# Redesigning a minibinder against a ribosomal subunit interface protein

The target was the ribosomal subunit interface protein from Planctomycetia.

Target sequence: MNITGLRKVSEMRIQIVEDGVSLKSAQREFVERRLLFAFNRFDERIRQIMVSFSDVNGPRGGPGLQCRLNVSVAGCNDLLVTSEGETLEAVAAECAARGSRNLARRLVRRRAGRRDGSAAATSVRGR

Starting binder sequence: EEELEKIAKYYQELARKDLLLAGSPENEKEIKKYPLYVKIEKTKKGKVKVILKDYGEIVFELEN

The two are predicted to dock like this:
Amino acid sequence: MNITGLRKVSEMRIQIVEDGVSLKSAQREFVERRLLFAFNRFDERIRQIMVSFSDVNGPRGGPGLQCRLNVSVAGCNDLLVTSEGETLEAVAAECAARGSRNLARRLVRRRAGRRDGSAAATSVRGR
Amino acid sequence: EEELEKIAKYYQELARKDLLLAGSPENEKEIKKYPLYVKIEKTKKGKVKVILKDYGEIVFELEN
Repeated sequence: MNITGLRKVSEMRIQIVEDGVSLKSAQREFVERRLLFAFNRFDERIRQIMVSFSDVNGPRGGPGLQCRLNVSVAGCNDLLVTSEGETLEAVAAECAARGSRNLARRLVRRRAGRRDGSAAATSVRGR
Repeated sequence: EEELEKIAKYYQELARKDLLLAGSPENEKEIKKYPLYVKIEKTKKGKVKVILKDYGEIVFELEN
């Protein structure tokens, strides 16, 4: 770090799994950076991020890469996101964007917990 | 502080490159035309947060 007195806080463990594909160093840096930024606001809730990349179409054509994102979340089920596309960067970015958005919604929904017109509440009022 | 501005500019450029490299979001022309919006927030705990629109955020600690 070139900047005195500042250190990156991220302690998230990001594990990259290559399933039939090989990532170059720049691609690994891209994936780590993209996931770090997308999930940093949930850092206290995230235990681990695992992302895997695979070739899903081979000789068949179509989108050639699949990204599978698994975010281990404290107190919640794992977050699972899958994206397919032509380039590693595209599929990783989509998983990161969709994953962070989905996690944000899950955490809001879990805290809200309430259903509209709770049945337990209406038993008191006779409705 | 000039150090915070350097950090923000560095990550702004990285995020801009990453967004362009990841494909064409509907606002790709806007991304190329204008700088990516960046915000710096300081917390009471001595942490600094760099927020990049449509990309995410990162947090630093002051270690002095």

All structures and binding outcomes here were predicted by computation, not measured.

## Step 1: Gly56→Pro + Glu57→Tyr

In the binder's third strand, Gly56 grazed target Phe37, while Glu57 made a backbone hydrogen bond with Phe37 and leaned on target Arg41. The variant ranked worse than the start and was dropped. It could not be placed reliably on the target. Proline restricts the backbone and may have distorted the strand, though the tyrosine could also have been responsible.

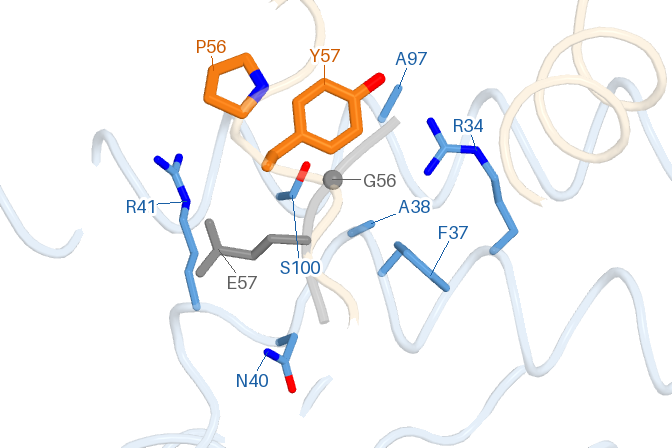
Gly56→Pro + Glu57→Tyr overlaid on the earlier pose near target Phe37 and Arg41, with old side chains gray, new ones orange and target residues blue. Each close-up shows one of several predicted models, with close polar atoms joined by dashes; some don't hold up in repeat predictions, and the text doesn't count them.

## Step 2: Asp18→Tyr + Gly56→Pro + Phe60→Tyr

Asp18, in the binder's first helix, touched target Phe30 and formed a salt bridge with Arg33. Binder Gly56 grazed target Phe37, and binder Phe60 lay against target Leu6 and Arg7. Predicted affinity fell, so the starting design stayed. No dependable binding mode emerged. The proline was again a suspect, as was removing the charge that paired with Arg33.

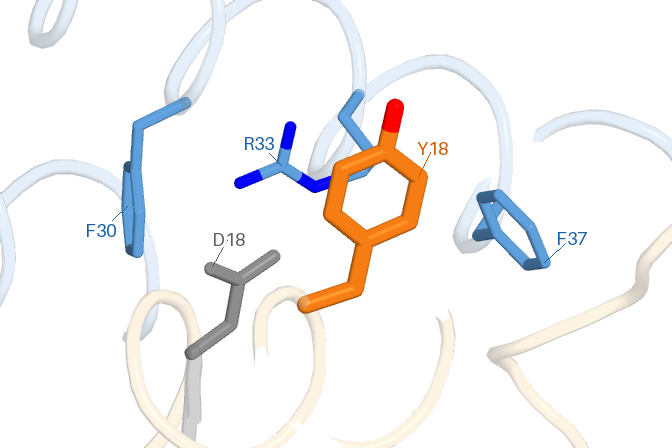
Asp18→Tyr overlaid on the earlier pose, beside target Phe30, Arg33 and Phe37.

## Step 3: Ser24→Thr + Thr43→Leu + Ile58→Ala

Binder Ser24, in a loop, and Thr43, in the first strand, had no lasting target contacts. Ile58, in the third strand, rested on target Leu36 and Phe37. The modelled interaction got much stronger, and this became the best design so far.

Ala58 kept both contacts and added target Asn40, while the other new residues stayed off the interface. Elsewhere, binder Tyr10, Val50 and Tyr55 gained contacts with target Thr4, Phe37 and Arg33, respectively. A smaller side chain may have let the binder settle closer, although the alanine was never tested alone.

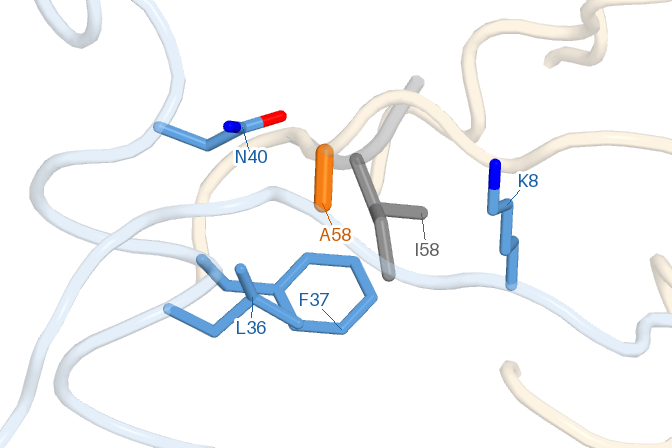
Ile58→Ala among target Lys8, Leu36, Phe37 and Asn40.

## Step 4: Glu3→Ile + Tyr55→Glu

Glu3, in the binder's first helix, had no stable target partner. Tyr55, in the third strand, lay across target Arg33, Arg34 and Phe37 and hydrogen-bonded with both arginines. The changes were predicted to be tolerated, with no clear gain, and were not kept.

Binder Ile3 only brushed target Thr4. Glu55 formed a salt bridge with target Arg34 and a backbone hydrogen bond with Ala38, which plausibly made up for the lost ring contacts.

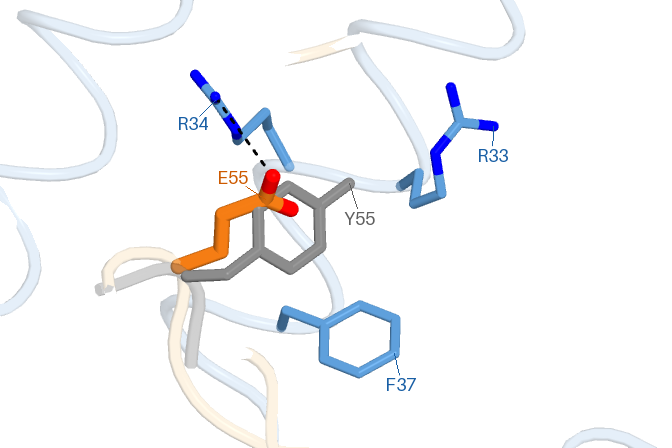
Tyr55→Glu beside target Arg33, Arg34 and Phe37.

## Step 5: Phe60→Gln + Leu62→Ala

On the binder's third strand, Phe60 sat against target Leu6, Leu36 and Phe37, and Leu62 also met Leu6. This variant was expected to be a far weaker binder and was discarded. Its position on the target was uncertain. A polar amide and a lone methyl group probably covered this hydrophobic patch poorly.

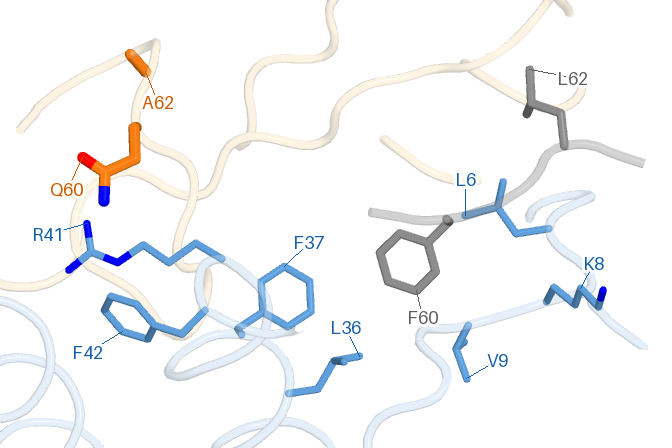
Phe60→Gln + Leu62→Ala overlaid on the earlier pose, near target Leu6, Leu36 and Phe37.

## Step 6: Tyr10→Leu + Asp18→Glu + Leu21→Phe

Along the binder's first helix, Tyr10 touched target Ile3 and Thr4, Asp18 met target Phe30 and paired with Arg33, and Leu21 reached target Glu89. Predicted affinity fell sharply, and the changes were rejected. No trustworthy complex was available to explain why. Glutamate preserved the negative charge, so altered side-chain length or shape somewhere along the helix was a likelier cause.

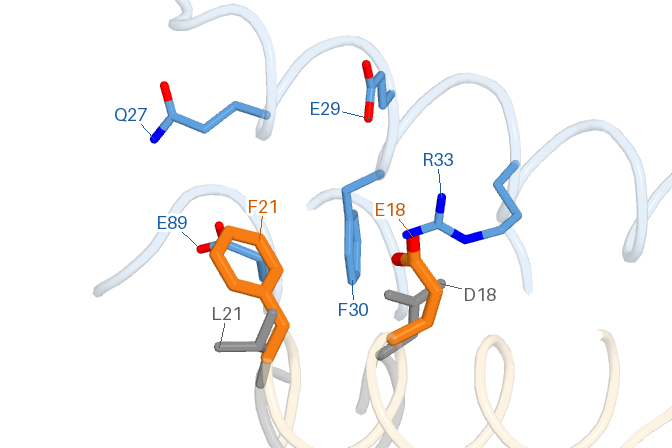
Asp18→Glu + Leu21→Phe overlaid on the earlier pose, near target Phe30, Arg33 and Glu89.

## Step 7: Glu1→Gln + Leu52→Ile

Glu1, at the binder's N-terminus, made no regular target contact, while Leu52, in the second strand, touched target Phe37. The pair was predicted to be advantageous and was carried forward. Gln1 stayed off the target and Ile52 still met Phe37, so the contacts did not explain the gain. Isoleucine's preference for strands may have contributed.

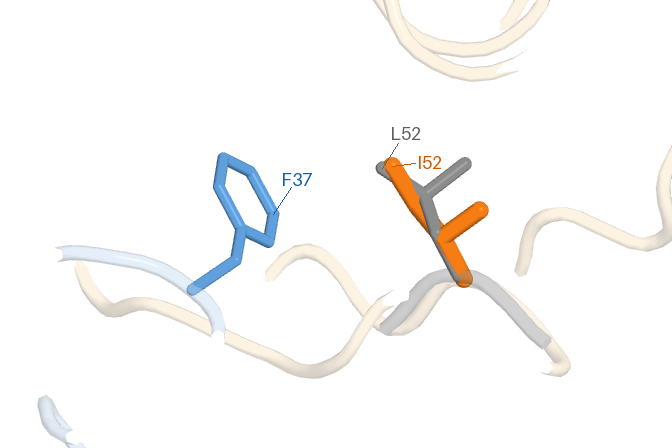
Leu52→Ile next to target Phe37.

## Step 8: Ile7→Arg + Leu21→Phe

In the binder's first helix, Ile7 rested on target Leu6, and Leu21 on target Phe30 and Glu89. The result ranked far worse than the best design so far and was set aside.

The binder's new Arg7 touched target Thr4 and Leu6 and hydrogen-bonded to the Thr4 backbone. Phe21 kept Glu89 but lost Phe30. Added contacts elsewhere, including a salt bridge from binder Glu63 to target Arg7, did not compensate. A charge beside hydrophobic Leu6, a poorly fitting ring at position 21, or both could have been to blame.

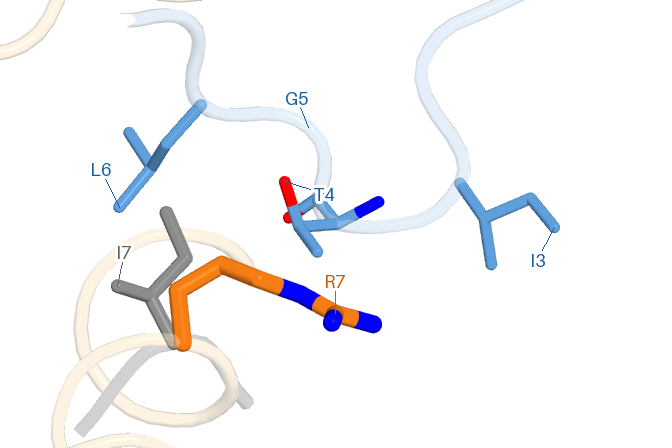
Ile7→Arg beside target Ile3, Thr4, Gly5 and Leu6.

## Step 9: Leu14→Glu + Tyr55→Ile

Leu14, in the binder's first helix, lay against target Arg33, and binder Tyr55 engaged target Arg33, Arg34 and Phe37. The modelled interaction got much weaker, and neither change was kept.

Glu14 hardly reached Arg33 and formed no salt bridge. Ile55 still touched Arg34 and Phe37 but lost the hydrogen bonds. Both changes loosened the hold on Arg33, apparently without the polar compensation that Glu55 had offered in step 4.

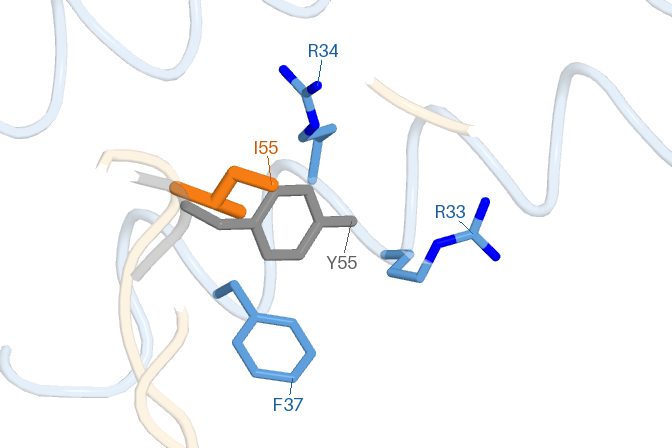
Tyr55→Ile facing target Arg33, Arg34 and Phe37.

## Step 10: Asp18→Tyr + Ala58→Gly

Binder Asp18 paired with target Arg33 and touched Phe30, while binder Ala58 fitted against target Leu36, Phe37 and Asn40. The combination was predicted to be severely damaging and was abandoned. It yielded no reliable placement. Tyrosine could not form the salt bridge, and glycine removed a methyl group while making the strand more flexible. Either might have mattered.

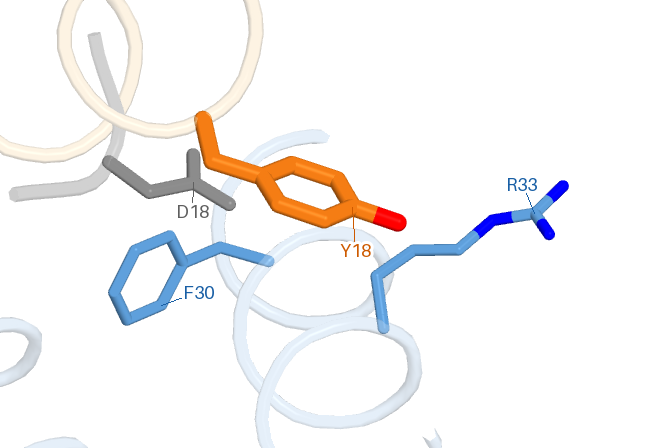
Asp18→Tyr with target Phe30 and Arg33.

## Step 11: Glu57→Asp + Glu61→Asp + Glu63→Ala

These glutamates, in the binder's third strand and tail, made backbone hydrogen bonds with target Phe37, Arg7 and Gly5, respectively. Glu57 also touched target Arg41, Glu61 formed a salt bridge with target Arg7 and met Val9, and Glu63 contacted target Asn2, Leu6 and Arg7. Predicted affinity fell, so the glutamates stayed.

Those backbone bonds survived, but the salt bridge, the Arg41 contact and most contacts at position 63 disappeared. Asp57 gained a hydrogen bond to target Asn40 as binder Val59 lost its own. The shorter side chains probably lacked the reach to engage the arginines.

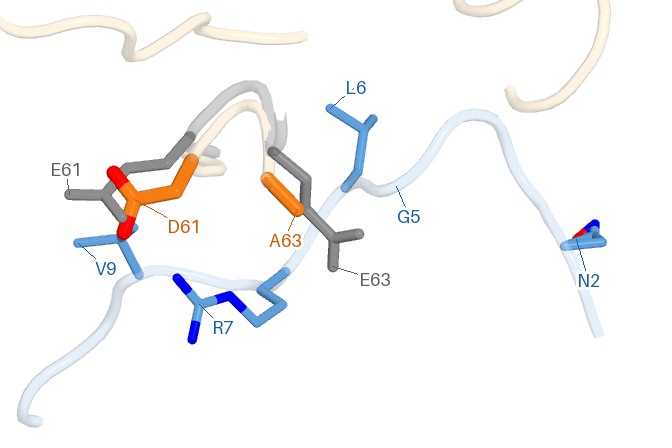
Glu61→Asp + Glu63→Ala along target Asn2, Gly5, Leu6, Arg7 and Val9.

## Step 12: Ile31→Leu + Ile40→Val

Neither Ile31, in the binder's second helix, nor Ile40, in its first strand, consistently touched the target. The variant ranked better and became the best design so far. The new residues also stayed off the interface, and binder Tyr11 lost a contact with target Leu6. The contacts did not account for the gain, which may have come from adjustments within the binder's fold.

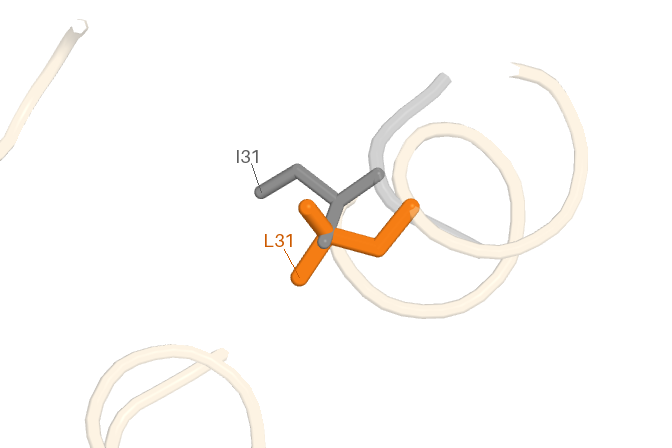
Ile31→Leu, with no target residue near enough to draw.

## Step 13: Lys6→Arg + Leu20→Ile + Glu28→Ile

Lys6 and Leu20, in the binder's first helix, and Glu28, in its second, had no persistent target contacts. Predicted affinity was about the same, and the changes were not adopted. The replacements did not engage the target either, which probably explained the lack of effect.

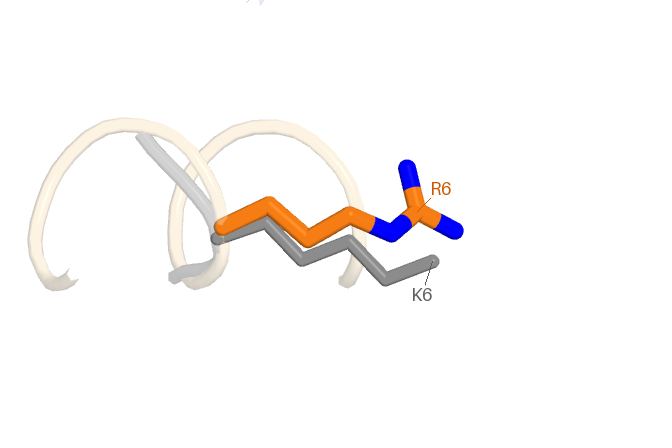
Lys6→Arg, too far from the target for any of its residues to appear.

## Step 14: Gln12→Arg + Asn27→Ser

Binder Gln12, in the first helix, and Asn27, in the second, lacked regular partners on the target. The variant ranked about level with the best design so far, which was retained. Arg12 and Ser27 found no partners either, suggesting that these polar swaps mattered little to the interface.

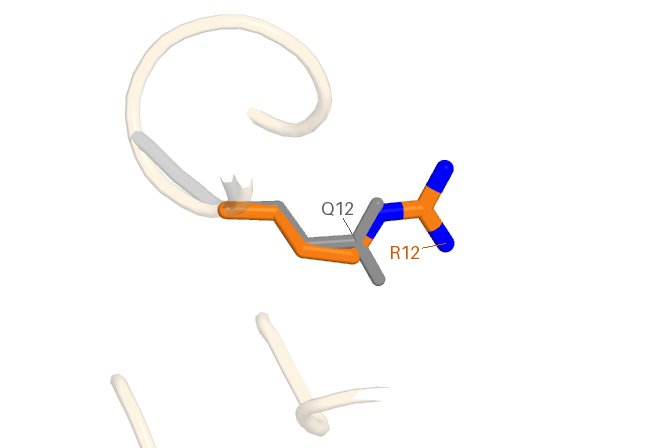
Gln12→Arg, with no target residue within drawing range.

## Step 15: Ile52→Ser + Phe60→Gly

Binder Ile52 touched target Phe37, and binder Phe60 spanned target Leu6, Arg7, Lys8, Leu36 and Phe37. The design was expected to be a much weaker binder and was dropped.

Ser52 lost hold of the target, and Gly60 only skimmed target residues 6 to 9. Target Leu6 lost its contact with binder Ile7 and gained one with binder Tyr11. As in step 5, stripping hydrophobic bulk from the interface was the likely cause.

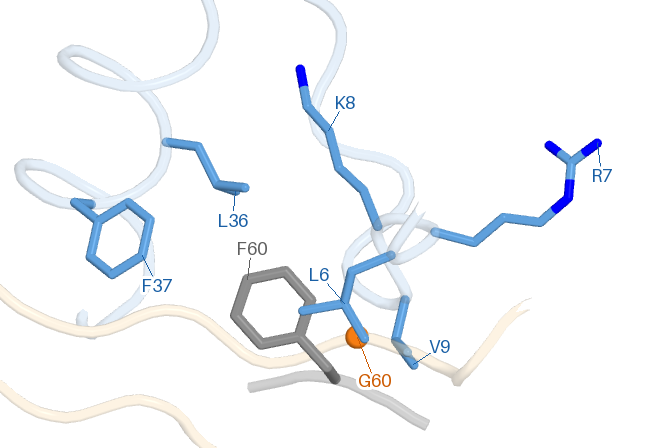
Phe60→Gly among target Leu6, Arg7, Lys8, Val9, Leu36 and Phe37.

## Step 16: Tyr10→Arg + Ala58→Leu + Val59→Ala

Binder Tyr10 leaned on target Thr4, Ala58 sat against target Leu36, Phe37 and Asn40, and the backbone of binder Val59 hydrogen-bonded to Asn40. Predicted affinity fell steeply, and the changes were discarded.

Arg10 moved to target Ile3, and Ala59 bonded to the backbone of target Val9 instead of Asn40. Leu58 kept the alanine's partners, but binder Phe60 lost target Leu36. Renewed bulk at position 58 may have displaced the strand, consistent with step 3, though the other changes could have contributed.

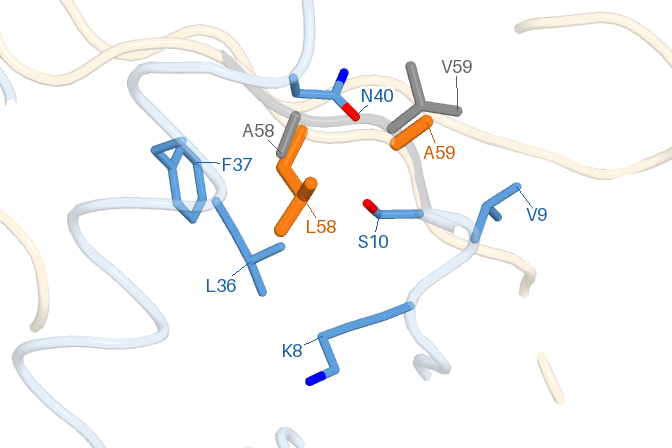
Ala58→Leu + Val59→Ala near target Val9, Leu36, Phe37 and Asn40.

## The final design

The best design overall came from step 12 and ranked far better than the start. It carried Glu1→Gln + Ser24→Thr + Ile31→Leu + Ile40→Val + Thr43→Leu + Leu52→Ile + Ile58→Ala, and its interface was predicted with confidence.

Final binder sequence: QEELEKIAKYYQELARKDLLLAGTPENEKELKKYPLYVKVEKLKKGKVKVIIKDYGEAVFELEN

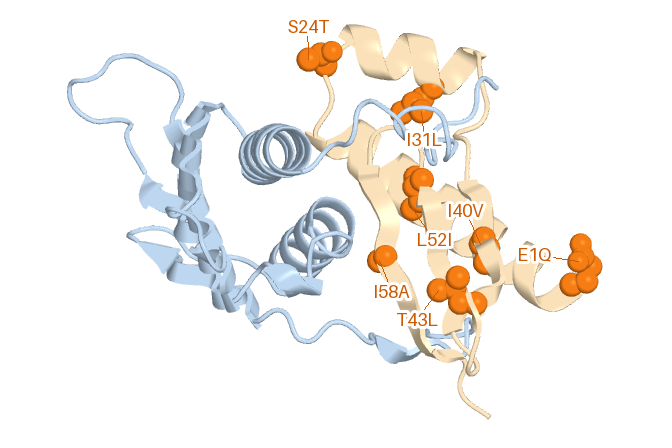
The final complex, with the target pale blue, the binder pale orange and side chains that differ from the start as orange spheres.

## What this target wants from a binder

The predictions favored hydrophobic cover for target Leu6, Leu36 and Phe37. Binder Phe60 spanned this patch, supported by Ile7, Val48 and Leu62 at Leu6, and by Tyr11, Val50 and Ile52 at Phe37. The third strand and tail made backbone hydrogen bonds to target Gly5, Arg7, Phe37 and Asn40, and designs with a small alanine at binder position 58 fared best.

Around the patch, the predictions favored binder Asp18 and Leu14 against target Arg33, Tyr10 at target Thr4, Leu21 at target Glu89, and long acidic side chains at binder positions 57, 61 and 63. Position 55 accepted tyrosine or glutamate, both of which made polar bonds with target Arg34.

They disfavored designs with proline at binder position 56, glycine or bulk at 58, small or polar replacements at 52, 60 and 62, new charges at 7, 10 or 14, or aromatic rings at 18 or 21. Because every step combined changes, these single-position preferences remained inferences.